An arginine on a strand of the target, a clan AA aspartic protease from unclassified Ignavibacteriota, marked one end of the site, with a second arginine beside it and exposed aliphatic side chains nearby. Against this surface lay a 64-residue minibinder with two helices. All structures here were computed, and each verdict reflects a prediction about the interface, not a measured affinity.

Target: MQTIGRIEKVNLVDLGFLDLDSKIDSGASTSALHAQNIKKVKIDDKYYVIFRMLDKSHPSYEDNDIKLPLYKIKRVKSSNGFTQKRYSIQTRMKLGKKIYRIEFTLTDRKDMKYPILLGTKFLKKKFLIDVSNKFIISSQ

Starting binder: MKKIEIDGEEFTKEELKEEIEIYREKVFELGEENEKNGEDASPEFYAYLDRYEELLRALKKLNQ

Predicted complex (target, then binder):
Amino acid sequence: MQTIGRIEKVNLVDLGFLDLDSKIDSGASTSALHAQNIKKVKIDDKYYVIFRMLDKSHPSYEDNDIKLPLYKIKRVKSSNGFTQKRYSIQTRMKLGKKIYRIEFTLTDRKDMKYPILLGTKFLKKKFLIDVSNKFIISSQ
Amino acid sequence: MKKIEIDGEEFTKEELKEEIEIYREKVFELGEENEKNGEDASPEFYAYLDRYEELLRALKKLNQ
Repeated sequence: MQTIGRIEKVNLVDLGFLDLDSKIDSGASTSALHAQNIKKVKIDDKYYVIFRMLDKSHPSYEDNDIKLPLYKIKRVKSSNGFTQKRYSIQTRMKLGKKIYRIEFTLTDRKDMKYPILLGTKFLKKKFLIDVSNKFIISSQ
Repeated sequence: MKKIEIDGEEFTKEELKEEIEIYREKVFELGEENEKNGEDASPEFYAYLDRYEELLRALKKLNQ
């Protein structure tokens, strides 16, 4: 098993975003991606999610909407105990030298300090977490 | 008009965006093909990916 730092830089290669900070969130099952203007649309009997990556305060923000196939609708408990409905997408993420297909729930929480939170579904059976160090894989 | 040079070739912002889209499509196609065949990413995929990422970094510099 490879050691992953508490924070790693990742690229969302299909979406064209480089060097995004991703934080380990061992308290969450499904990974999360910071996005805005998240909506579900139906085109030719298929469902898609339209969203904008990040927000204007982020240096990697682009004023362009992204459209991806809807993967799942997830029920996610917030830190205040209420259940929220969130849409998920799948995309390819480069971490170090490897590319992973990963599911992200999309969230527009203003208090989300990292573009990406990596949950246990992605982490388990692949990584050991070193909570004392950052950028172990992505510094290579 | 502002330009950025990559490997001896100059690009305006709009030319760079066009080039980025060409490489994005190729990277996407090759990545999907490798996954469909159950294969590791090919040297061809990484060559296109490296150039694609170089173009993206150049666009970020032009936007600063």

At the outset, the binder's first helix presented E32 and E35 to those arginines, R92 and R101. Its second helix ran across the target's I99, V13, G16 and L18. Each step mutated the parent sequence, the best binder so far.

The first step paired K2R, in a loop with no steady contact, with L49V, where the second-helix leucine had packed against the target's V13. The variant ranked higher and became the parent sequence. V49 lay against the target's I99 instead, and binder D50 gained a salt bridge to K94, although Y52 lost its hydrogen bond to the V13 backbone. The shorter side chain may have let the helix settle differently.

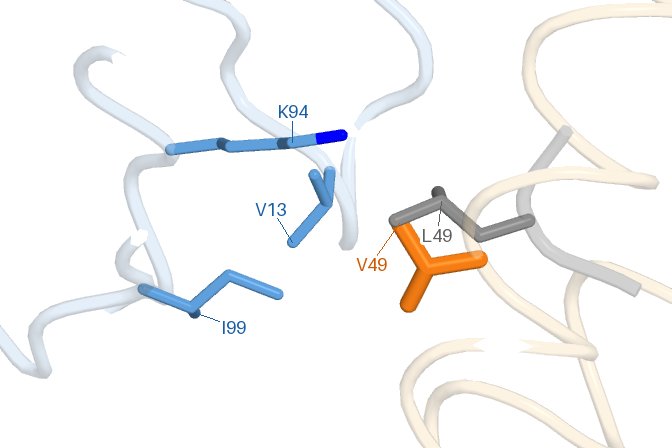
L49V near the target's V13, K94 and I99, with the old side chain gray, the new one orange and target residues blue. Each close-up shows one of several predicted models, with close polar atoms joined by dashes; the text goes by what most predictions agree on, which may be fewer bonds.

Next came G31S and F45K. The first-helix glycine had grazed the target's R92, and the second-helix phenylalanine had rested on I99. The modelled interface deteriorated sharply, leaving no reliable pose. Lysine would bring charge to a hydrophobic contact and serine might crowd R92, but their effects could not be separated.

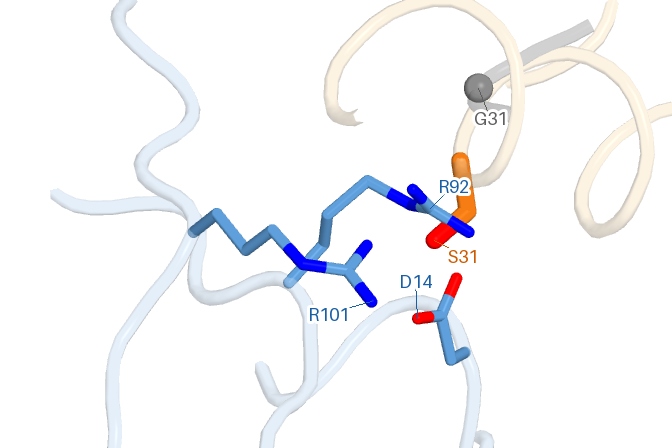
G31S laid onto the earlier pose, with the target's D14, R92 and R101.

R24A shortened a first-helix arginine that brushed the target's D14, while R57M replaced a second-helix one that lay on L18 and paired with D19. This variant ranked far lower and could not be placed with confidence. Both mutations removed positive charge near an aspartate, a plausible cost.

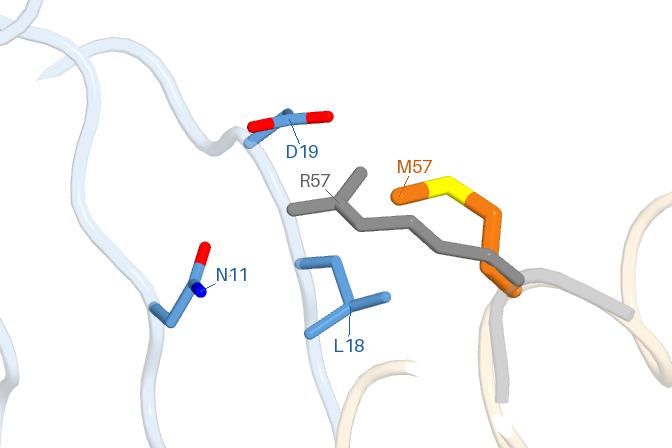
R57M beside the target's N11, L18 and D19.

A41N changed a loop residue without a steady partner, and F45Y added a hydroxyl to the ring on the target's I99. The pair was predicted to be beneficial and was kept. Y45 stayed on I99 and N41 just reached it, while binder E32 now packed against R92 and V49 also met V13. The gain perhaps came from this closer overall fit.

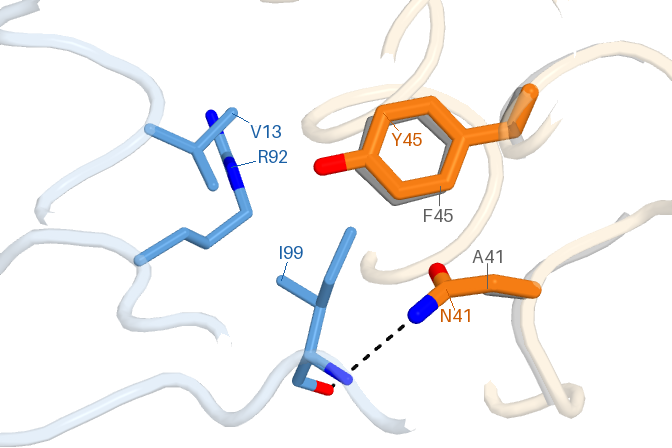
F45Y and A41N with the target's V13, R92 and I99.

G31S was then combined with E53L. In this parent, the backbone of G31 hydrogen-bonded to the target's R92, and E53 on the second helix hydrogen-bonded to N11, touched L18 and paired with K94. Predicted binding was much worse, with no dependable pose. Leucine could make neither polar interaction, though serine, now in two poor variants, may have shared the blame.

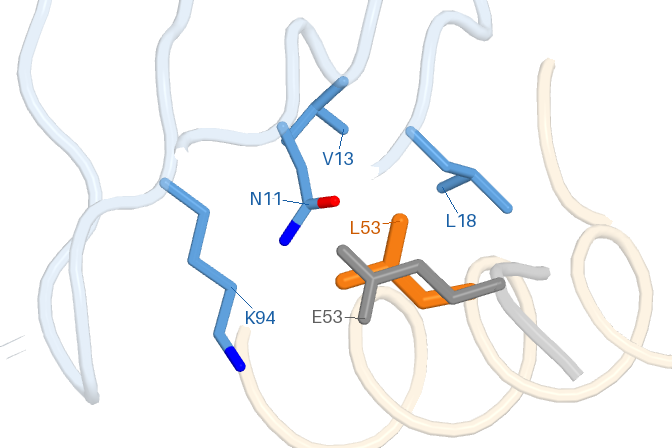
E53L among the target's N11, V13, L18 and K94.

Y52F took the hydroxyl from a second-helix ring lying over the target's G16, and R57P replaced the arginine on L18 and D19. The design ranked lower. F52 still covered G16 and P57 still touched L18, but the salt bridge was gone, and proline probably strained the helix.

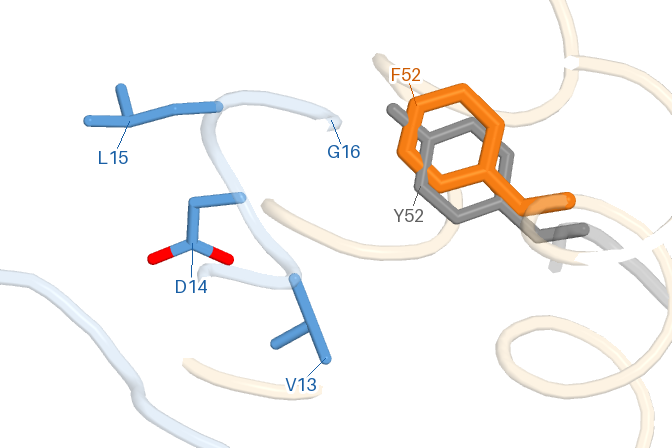
Y52F beside the target's V13, D14, L15 and G16.

V49P and L56I altered two second-helix residues, the valine on the target's V13 and I99 and the leucine on G16 and L18. Together they were predicted to be very harmful, and no convincing complex emerged. A mid-helix proline breaks backbone hydrogen bonding, and the branching of isoleucine may have fitted poorly.

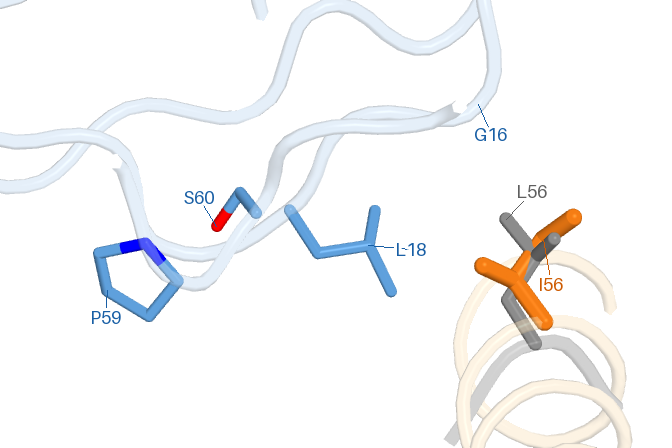
L56I with the target's G16, L18, P59 and S60.

F28L replaced a first-helix ring resting on the target's D14, and L59F enlarged a second-helix residue with no steady contact. The modelled interface deteriorated. L28 kept D14, F59 reached the target's P59 and binder R24 bonded to the D14 backbone, but E32 lost both target arginines. Those salt bridges were probably worth more than the additions.

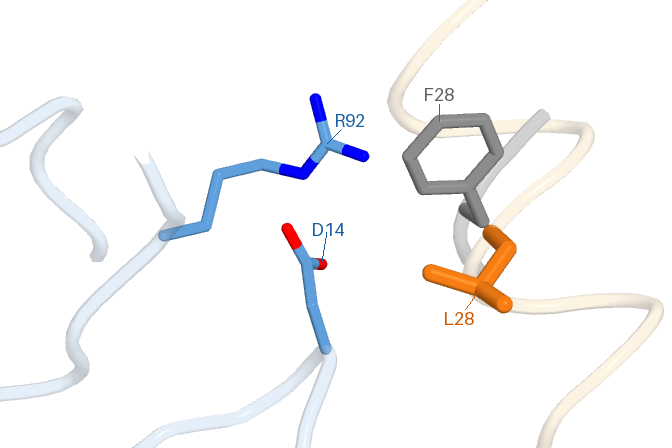
F28L next to the target's D14 and R92.

Y52F, at the ring over the target's G16, returned alongside K36R, a first-helix position making no steady contact. This combination ranked higher and was carried forward. F52 remained on G16 and R36 found no partner, so the contacts did not explain the gain. The hydroxyl did appear dispensable, which pointed to R57P as the earlier liability.

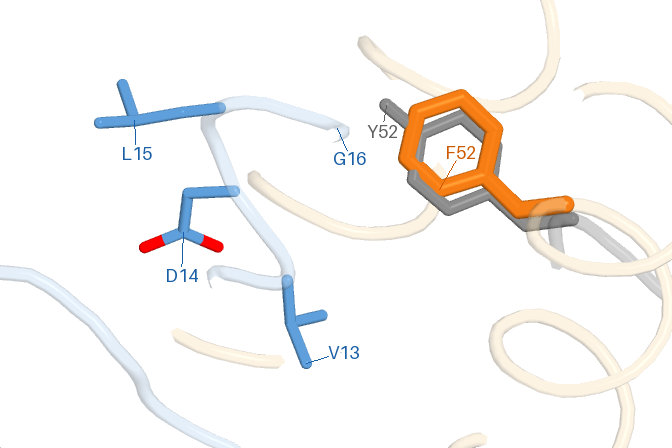
Y52F with the target's V13, D14, L15 and G16.

E35P removed a glutamate paired with the target's R92 and R101, and Y45F restored the original ring on I99. The variant was predicted to bind far worse. P35 made no steady contact, and the binder lost packing at F28, E32 and L59, despite F45 reaching R92 and new polar contacts to the target's K98 and I99. Since F45 had served in earlier parents, the lost charge and a disrupted helix were the likelier causes.

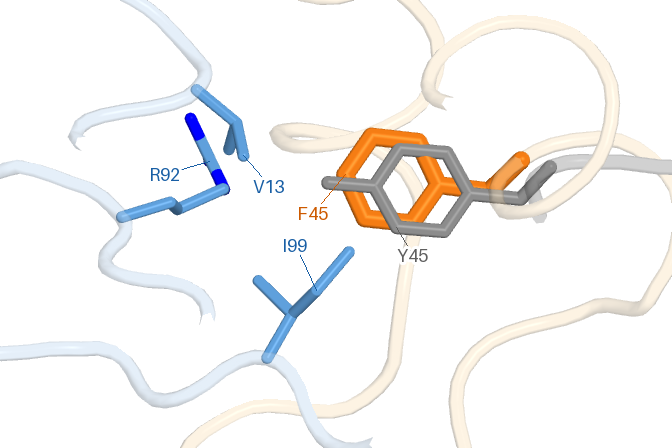
Y45F near the target's V13, R92 and I99.

R24Y and N41F introduced rings where the arginine had come to hydrogen-bond to the target's L15 backbone and the asparagine had skimmed I99. They were predicted to be deleterious. Y24 kept that bond and packed on L15 and G16, and F41 met R92 and I99. However, binder F28 lost D14, while G31 lost its bond to R92 and E32 its packing there, suggesting that the added bulk displaced the first helix.

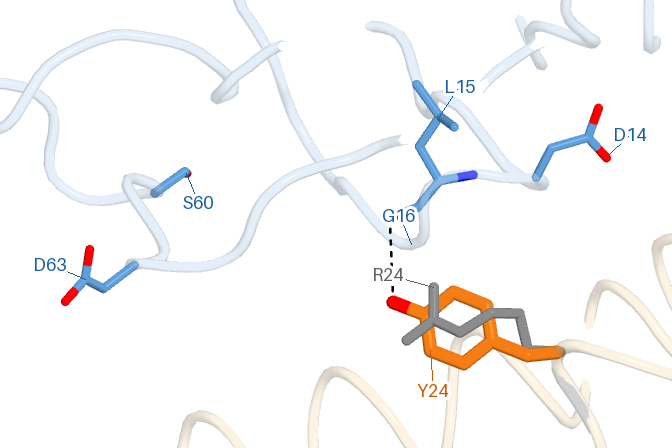
R24Y with the target's D14, L15, G16, S60 and D63.

F28H and R57Y changed the ring on the target's D14 and the arginine on L18 and D19. The result ranked lower. H28 only grazed D14 and R92, while Y57 packed on L18 and D19 and hydrogen-bonded to the latter. A neutral hydrogen bond may have been a poor substitute for the salt bridge, and the smaller ring at 28 seemed to pack less well.

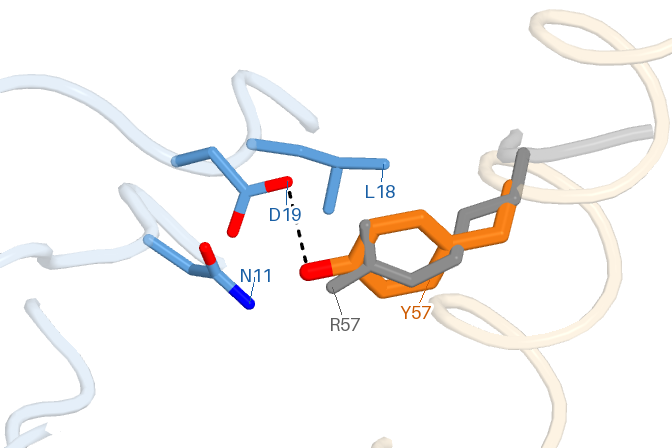
R57Y against the target's N11, L18 and D19.

R24K replaced the arginine bonded to the target's L15 backbone, and Y46M a second-helix tyrosine on I99. The modelled interface improved, giving a new parent sequence. K24 only brushed D14, and binder K60 left the target's P59. M46 stayed on I99, however, and binder N41 now packed against K98 and I99 and hydrogen-bonded to the I99 backbone. The flexible methionine may have made room for the loop.

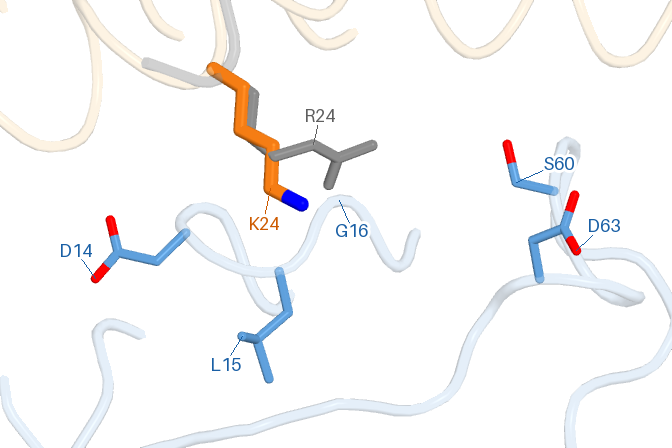
R24K with the target's D14, L15, G16, S60 and D63.

E32Y exchanged the glutamate engaging the target's R92 and R101, and F52W enlarged the ring over G16. The variant fell far down the ranking and had no trustworthy pose. Tyrosine could not supply the charge, and the indole may have been too large.

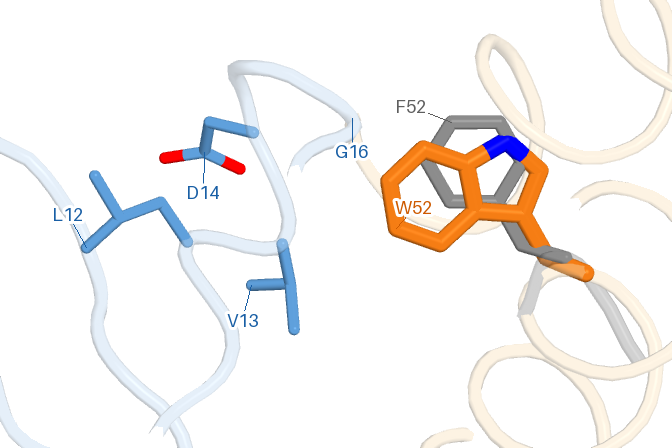
F52W beside the target's L12, V13, D14 and G16.

Y45W enlarged the ring on the target's I99, while R57H replaced the arginine on L18 and D19. Binding was predicted to be worse. W45 reached both I99 and R92, and binder D40 paired with K98, but E32 stopped packing on R92. H57 kept only L18. The missing salt bridge fitted the pattern at 57, though tryptophan may also have crowded R92.

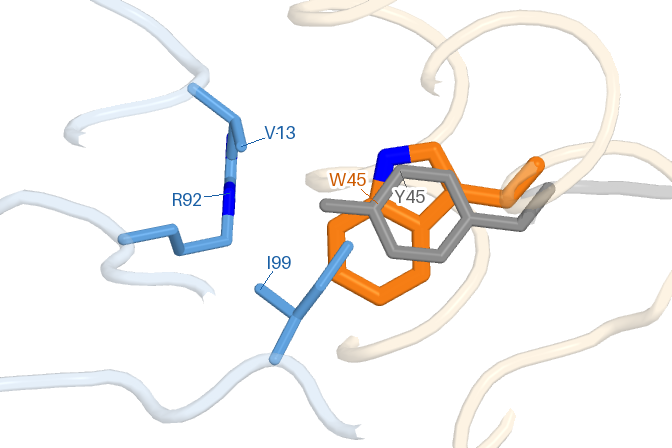
Y45W with the target's V13, R92 and I99.

K24H changed the lysine skimming the target's D14, and E32W the glutamate on R92 and R101. This pair ranked far lower. H24 packed against and hydrogen-bonded to the target's D14 and Y61, and binder L59 met S60, but W32 scarcely reached R92. The new contacts apparently could not make up for the lost salt bridges.

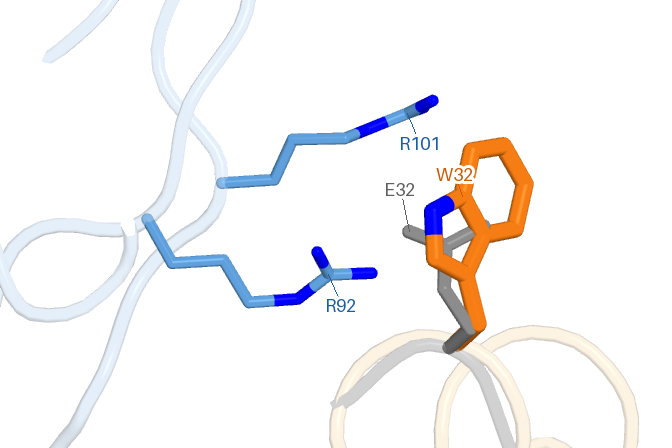
E32W facing the target's R92 and R101.

E32V and L56V shortened the same glutamate and the leucine now spanning the target's G16, L18 and P59. They were predicted to be strongly deleterious. V32 hardly met R92, V56 retained only L18, and binder N41 and L59 lost their packing on the target's K98 and P59, respectively. Both valines were probably too short, and V32 also lacked the charge.

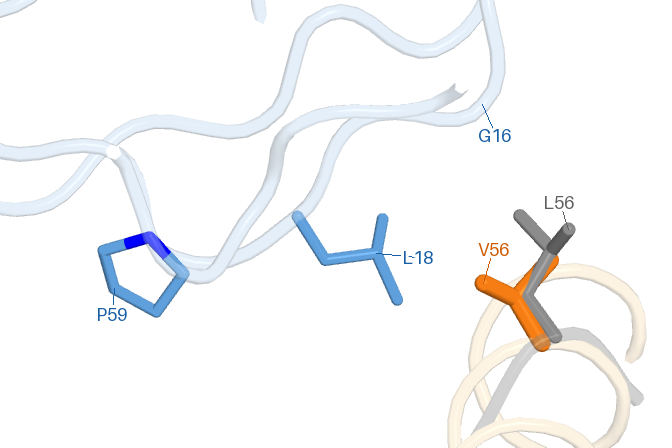
L56V with the target's G16, L18 and P59.

The best design was the one produced by R24K and Y46M, which also carried K2R, L49V, A41N, F45Y, K36R and Y52F. It ranked far higher than the start, with a confidently modelled interface.

Final binder: MRKIEIDGEEFTKEELKEEIEIYKEKVFELGEENERNGEDNSPEYMAYVDRFEELLRALKKLNQ

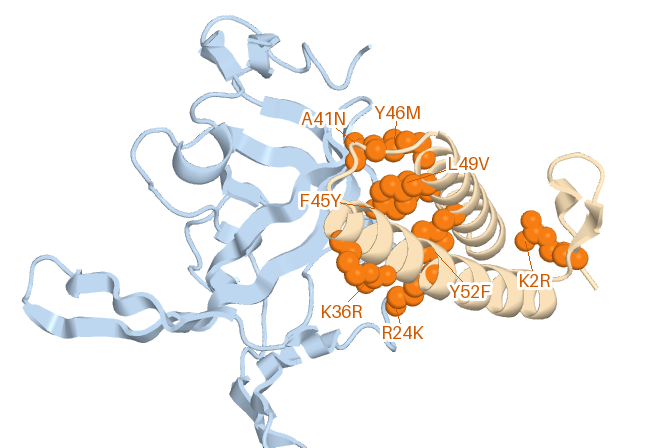
The final complex, with the target pale blue, the binder pale orange and side chains that differ from the start as orange spheres.

The predictions favored complementary charges around a hydrophobic strip. On the binder, that meant glutamates at 32 and 35 for the target's R92 and R101, D50 and E53 for K94, and arginine at 57 for D19. Between them, the preferred design covered the target's I99 and V13 with Y45, M46 and V49, and bonded N41 to the I99 backbone. It laid phenylalanines at 28 and 52 on D14 and G16, and leucine at 56 across G16, L18 and P59.

Because mutations came in pairs, individual preferences remain inferences. Still, the predictions argued against neutralizing binder positions 32, 35, 53 or 57, putting proline in the helices, placing serine at 31 or lysine at 45, using β-branched residues at 56, or adding bulky rings that gain contacts at the expense of those to the target's R92.